Fitting a minibinder to a MarR family protein

A phenylalanine on one of the target's helices lies where both helices of the binder come to rest, in a nonpolar patch with charged side chains nearby. The target is a MarR family protein from Occultella, possibly a single domain of it, and the binder is a 64-residue miniprotein. All structures here are models, and every effect on binding is predicted from them rather than measured.

Target sequence: MTRSGSDVAQAASGPDDPELQEAIREVEIQFSNLFVHAKQLFRRRALGIHPDLSILGYRILGTVVREGALQQGHIAERLELDKAVASRTIKHLEDLGLVERAADPSDGRAFLVTASEVGRARYDAVSQRERAVLQARLTEWGVEDLHRFSDLLGRLMDGLDVRHGE

Starting binder: MSLSLKGLSEKVRKFLEVLYRIAYRYFTRKAKENGGKSEAEVEAEAKEVMGMFADLALELEKNQ

Structure prediction before any mutation:
């Protein structure tokens, strides 16, 4: 009885194994699908706060909710935005009543941006709802599958520091 | 590519860098298939995806 072809191929080829390369491609496809779904999820989050809120507006609001008062230029730097884009988006957030701007007492040329009471409340409610949706979905998995998934993600992150030659 | 990832652990930052590289490859491939996207547009799309995941990670760390 001969050994299975997959055992022989794995022993012989390592990184050049066509079956391994196809499996890697399948993982990359799943990340691609995740990227598409991430945009849809952020649109839903933004819509849950206000029908006119953009994904970028949602992200800026979230940044100030988590960090408190931030200079407008620091927000642009944090999110790697063009300064003009950040300024227009923050103005839009202010017009929607989701953030407030005030002159920075320590720097008269700068504005401090904070989440309004309404902006914070709506962001927290949407964030909590979306977390509950994810938790409910993960609860459908078995404990063993959750442990395996967590282990594989951890191995992916650790392995990225060790090997570059493939 | 460098992102401001203040507030995230080193392990999470490394993972987000990997997500960026995968997203950049994916959007580069889609640009070739569809034509018409510049390298700057591909980079912007990859950064947007990575930023979304960074935001989710920051939400999780705040709630711990």

That phenylalanine is the target's F35. The binder's first helix runs past it and past target F31, M157 and L160. The second helix crosses F35 and F42 and meets the target's arginines R45, R59 and R66, while the binder's N-terminal loop lies beside target R78 and E80. Each candidate carries one or more substitutions in the binder and is compared with the parent, the best design up to that point.

1. E59→D shortens an acidic side chain on the second helix, where the glutamate forms a salt bridge with target R45 and hydrogen bonds with Y123 and S127. The candidate scores level with the parent, which is retained. The aspartate gives up R45 and S127, but it stays hydrogen-bonded to Y123, rests against that ring and pairs with target R66. With arginines on more than one side, a shorter acid can apparently trade one partner for another.

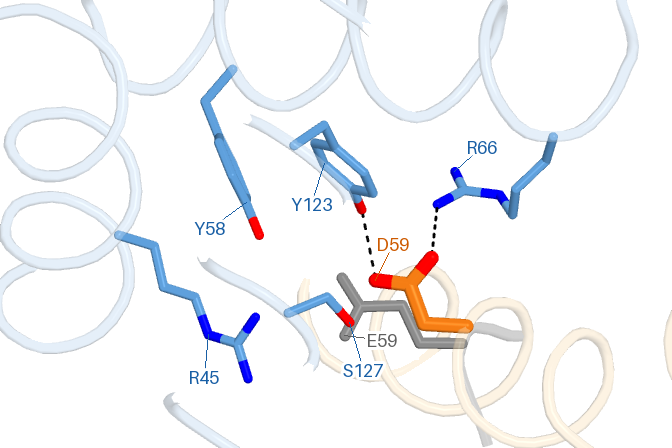
Binder E59→D among target R45, R66, Y123 and S127, with the old side chain in gray, the new one in orange and target residues in blue. Throughout, dashed lines are the polar contacts of just the one model drawn; the description keeps to bonds found in a majority of the models.

2. S4→Q lengthens a residue of the N-terminal loop, where the serine lies against target R78. This candidate scores above the parent and takes its place. The glutamine hydrogen-bonds to target R59 and leans on L79, while its backbone bonds to the backbone of R78. Its greater reach probably lets it tie the loop to a part of the target that serine cannot touch.

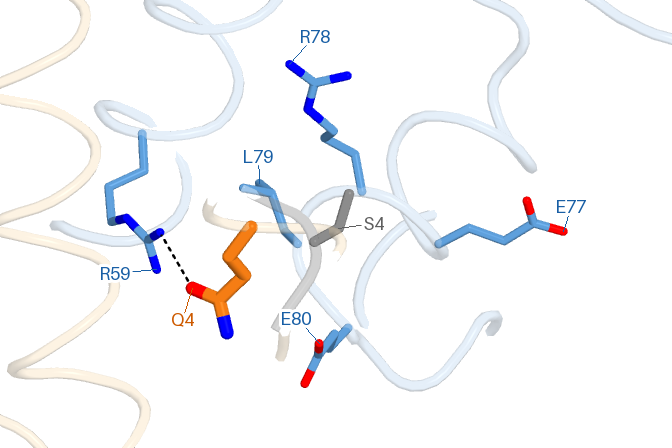
Binder S4→Q beside target R59, R78, L79 and E80.

3. F53→D/D55→Y alters two residues of the second helix. F53 sits on target L34 and A38, and D55 touches F42 and forms salt bridges with R59 and R66. The pair scores far below the parent and is dropped. The model finds no reliable placement for this binder, so there are no new contacts to read. A charge on a nonpolar patch and the loss of an acid between arginines are both plausible causes, and the candidate cannot separate them.

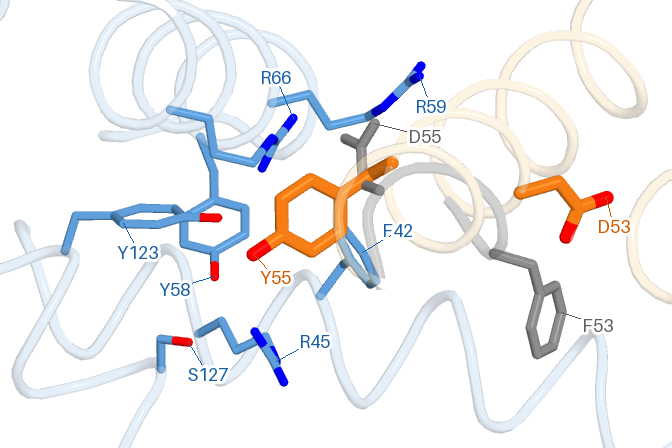
Binder F53→D/D55→Y, overlaid on the parent's pose, near target F42, R45, R59 and R66.

4. M52→Y puts an aromatic ring on the second helix, where the methionine contacts target A38, K39 and F42. The tyrosine scores above the parent and is carried forward. It keeps those contacts and also reaches target I55 and R59, although the salt bridge from binder E48 to target K39 disappears. The broad ring likely covers this surface more fully, since the long stems of lysine and arginine offer packing surface much as nonpolar residues do.

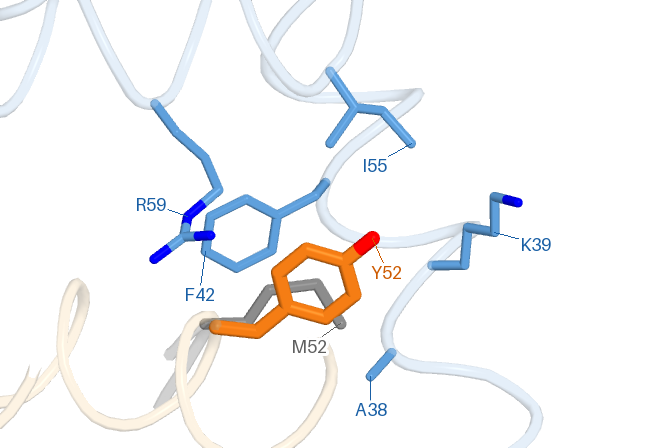
Binder M52→Y among target A38, K39, F42, I55 and R59.

5. A23→L/D55→N enlarges a first-helix alanine that touches target F35, and neutralizes the aspartate paired with target R59 and R66. The result is far below the parent, and neither substitution is kept. Again the binder has no dependable modelled position. Asparagine is nearly the shape of aspartate but cannot form salt bridges, and leucine may crowd F35 where a methyl group fits. Either could account for the loss.

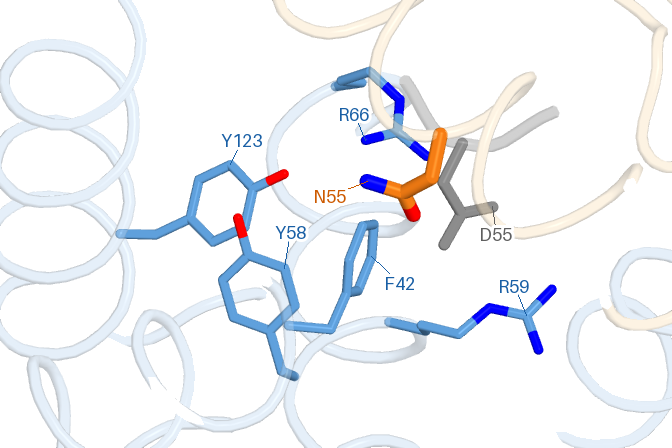
Binder D55→N near target F42, R59, R66 and Y123.

6. F53→V replaces the ring resting on target L34 and A38 with a small, branched side chain. On its own, this substitution scores far below the parent and is discarded. The valine only grazes A38. Contacts shift elsewhere too: binder R25 and E48 gain salt bridges and L56 meets target L41, but the N-terminal loop loses its links to target R59, L79 and E80. Nonpolar character alone seems insufficient at position 53. A need for bulk would also fit the earlier candidate with aspartate here.

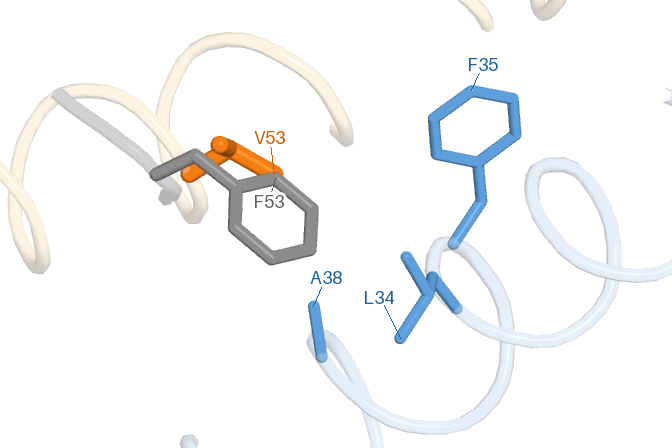
Binder F53→V facing target L34, F35 and A38.

7. K11→I/G51→Q changes both helices. K11 lies along target M157 and forms a salt bridge with D158, while the backbone of G51 hydrogen-bonds to target R59. This candidate falls far below the parent, which stays. The isoleucine keeps M157 but has no charge for D158, and the glutamine merely brushes R59 and E80, without the backbone bond. Binder D55 also loses target R66, and the loop loses contacts with L79 and E80. A side chain at 51 may obstruct a close approach that glycine permits, though the lysine's removal could contribute.

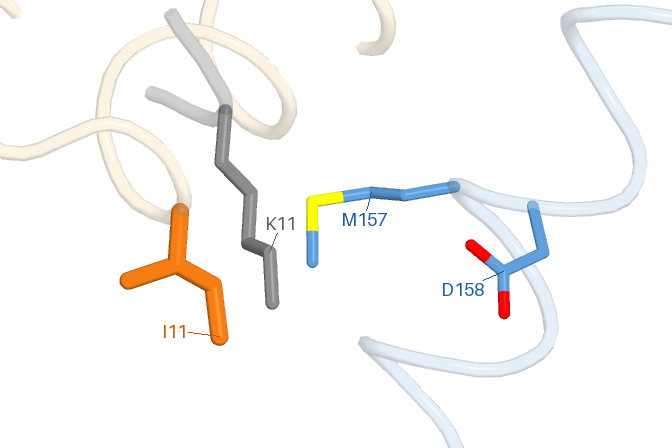
Binder K11→I next to target M157 and D158.

8. K11→T changes only the first-helix lysine that touches target M157 and pairs with D158. It scores below the parent and is not adopted. The threonine makes no lasting contact with the target. Lysine's length and positive charge probably both help in this parent, and neither threonine nor isoleucine can replace the salt bridge.

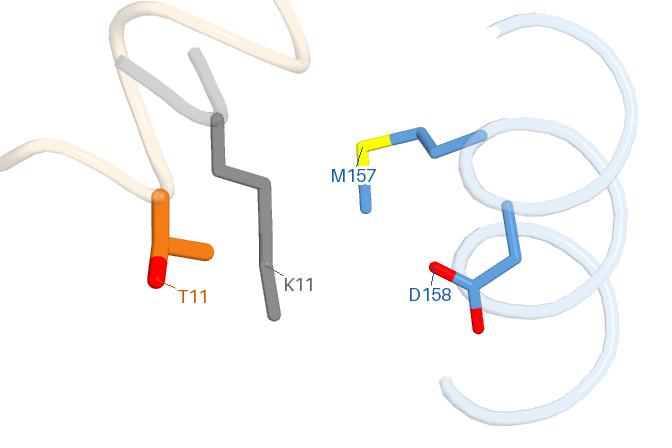
Binder K11→T with target M157 and D158.

9. L58→V/E59→D shortens adjacent residues on the second helix. L58 rests on target R66, and E59 engages R45 and S127. Together they score far below the parent, and both are dropped. The valine still touches R66, and the aspartate again turns to R66 and Y123, while the distant N-terminal loop loses contacts with target L79 and E80. Because E59→D alone was neutral in an earlier parent, suspicion falls on valine, a poor helix former, or on the combination. The local contacts do not explain so large a drop.

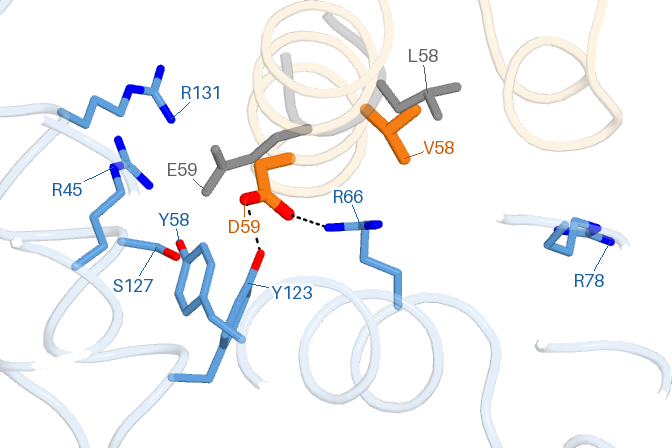
Binder L58→V/E59→D among target R45, R66, Y123 and S127.

10. L3→N/L60→Y edits opposite ends of the binder. In the loop, L3 touches target E77 and makes backbone hydrogen bonds to R78 and E80; on the second helix, L60 only skims target R131. The candidate scores above the parent and succeeds it. The asparagine preserves the backbone bonds, adds a hydrogen bond to the backbone of E77 and lies against E77 and R78. The tyrosine finds no persistent partner, and binder K11 and K62 slip off target M157 and R66, respectively. An amide plausibly suits this polar stretch better than leucine, but its effect is not isolated.

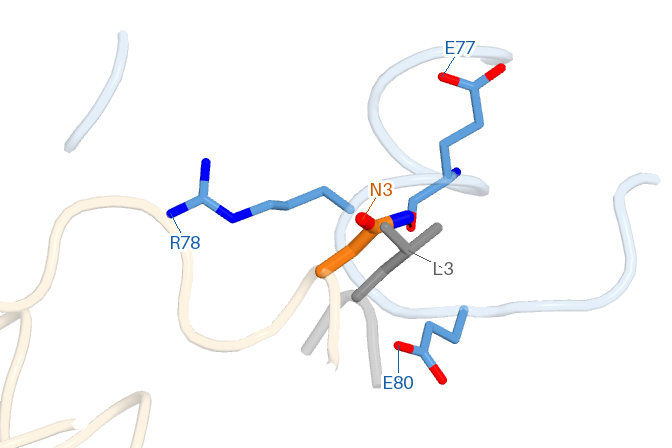
Binder L3→N beside target E77, R78 and E80.

11. S2→N/D55→E lengthens the loop serine that hydrogen-bonds to target E80, and the second-helix aspartate that touches F42 and pairs with R59 and R66. This pair scores below the parent and is set aside. The asparagine keeps the bond to E80. The glutamate keeps both salt bridges, adds packing against R59 and hydrogen-bonds to target Y123, and binder K62 returns to R66. These contacts do not account for the decline. The longer acid may fit under strain, but either substitution could be responsible.

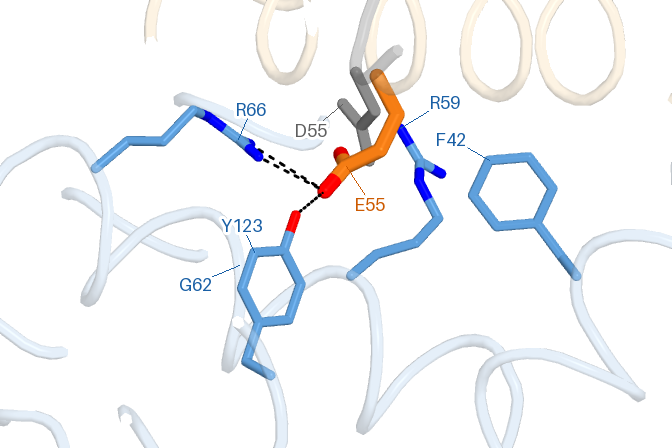
Binder D55→E among target F42, R59, R66 and Y123.

12. F15→M/V18→W redistributes bulk along the first helix, where F15 contacts target M157 and V18 contacts M157 and L160. The score is about the same as the parent's, so the parent remains. The methionine still meets M157, and the tryptophan leaves it to span target F31, L156 and L160. This nonpolar surface appears to accept more than one arrangement of side chains, although a gain and a loss could be cancelling.

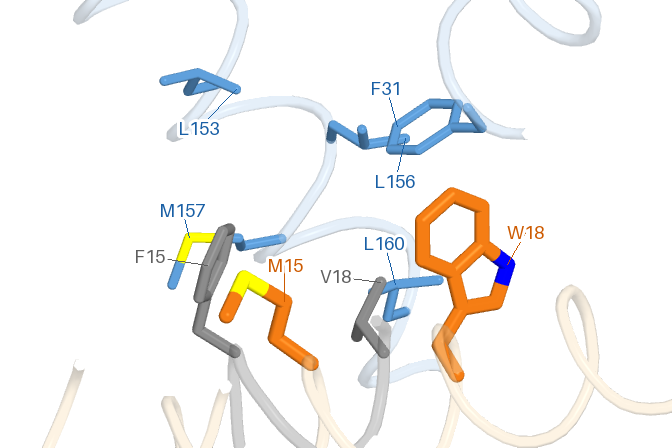
Binder F15→M/V18→W against target F31, L156, M157 and L160.

13. Y60→V trims a second-helix tyrosine that has no regular contact with the target. The candidate ties with the parent, and the tyrosine stays. Valine is equally out of touch, though binder K62 regains target R66. The ring thus seems dispensable, which makes N3 the more likely source of the improvement in candidate 10.

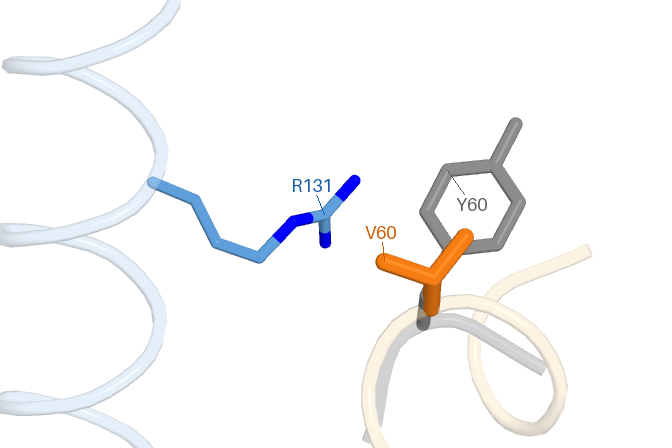
Binder Y60→V near target R131.

14. M1→P/Y26→L replaces the N-terminal methionine, which makes no steady contact, and a first-helix tyrosine lying on target S32 and F35. The candidate scores above the parent, and both substitutions are carried forward. The proline also stays clear of the target, while the leucine settles against E28, F31 and S32. Binder F53 now reaches F35 and L56 reaches target L41, although binder R21 comes near the like charge of target R163. The smaller leucine may let the helices seat more closely, but a contribution from proline cannot be excluded.

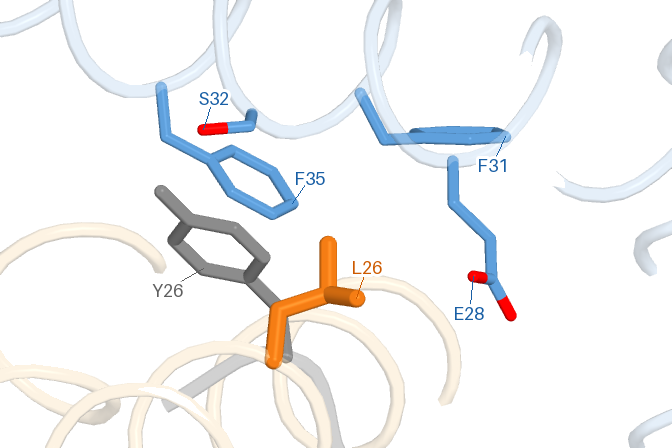
Binder Y26→L among target E28, F31, S32 and F35.

15. L58→H places a polar ring where the second-helix leucine rests on target R66. It scores on a par with the parent and is not taken up. The histidine lies on R66 too. Binder D55 loses its salt bridge to that arginine but packs against target R59, binder E59 gains contact with R66, and binder R21 moves away from target R163. These small exchanges probably balance, suggesting that position 58 need not be strictly nonpolar.

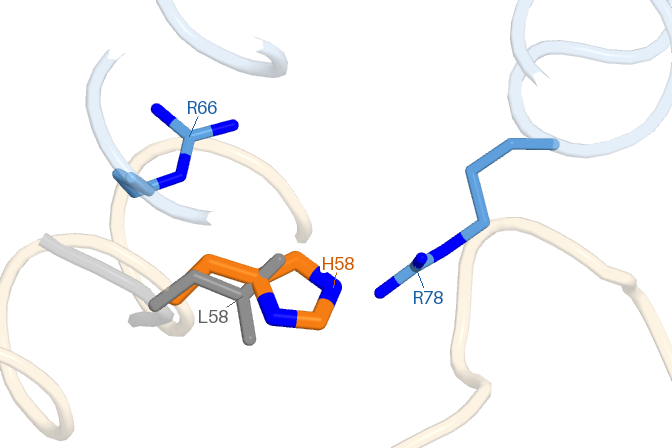
Binder L58→H beside target R66 and R78.

16. R13→E/K14→R changes two basic residues on the first helix. R13 has no stable contact with the target, and K14 only just reaches target D161. The pair scores even with the parent, which is kept. The glutamate remains off the interface, the arginine lies against D161 and forms a salt bridge with it, and the close approach of binder R21 to target R163 is gone. An exposed salt bridge may add little because water competes for both charges, or the charge reversal at 13 may offset it.

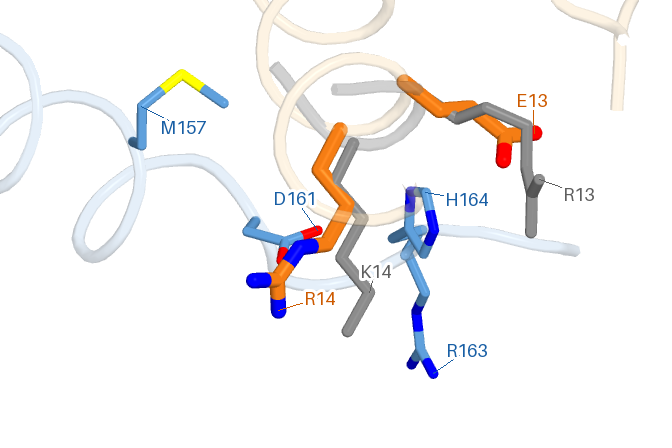
Binder R13→E/K14→R near target M157, D161 and R163.

The best design overall is candidate 14, which carries M1→P/L3→N/S4→Q/Y26→L/M52→Y/L60→Y. It scores far above the starting binder, and its interface is predicted with confidence.

Final binder: PSNQLKGLSEKVRKFLEVLYRIAYRLFTRKAKENGGKSEAEVEAEAKEVMGYFADLALEYEKNQ

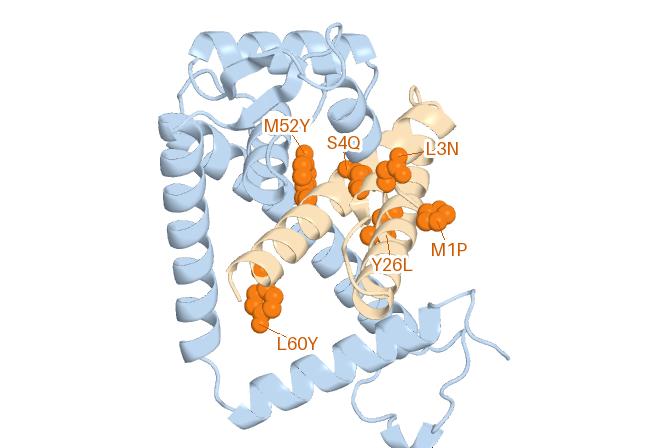
The final complex, with the target in pale blue, the binder in pale orange and the side chains that differ from the start as orange spheres.

The predictions favor a binder that covers the target's nonpolar center with large side chains on the second helix: tyrosine at 52, across target A38, K39, F42, I55 and R59, and phenylalanine at 53, on target L34, F35 and A38. On the first helix, I22, A23 and L26 complete the packing around target F31 and F35, while positions 15 and 18 accept more than one nonpolar pairing near target M157 and L160.

Around this center, the favored contacts are polar. Binder D55 and E59 supply acids for target R45, R59 and R66, and G51 offers its backbone to R59. In the loop, glutamine at 4 and probably asparagine at 3 help fasten the binder along target E77 to E80. Position 60 appears permissive.

The clearest things to avoid are a small side chain at 53 and threonine in place of lysine at 11. Replacing D55, enlarging A23 or G51, and putting valine at 58 also call for caution, though each is seen only alongside another substitution. Extra contacts alone do not ensure better predicted binding.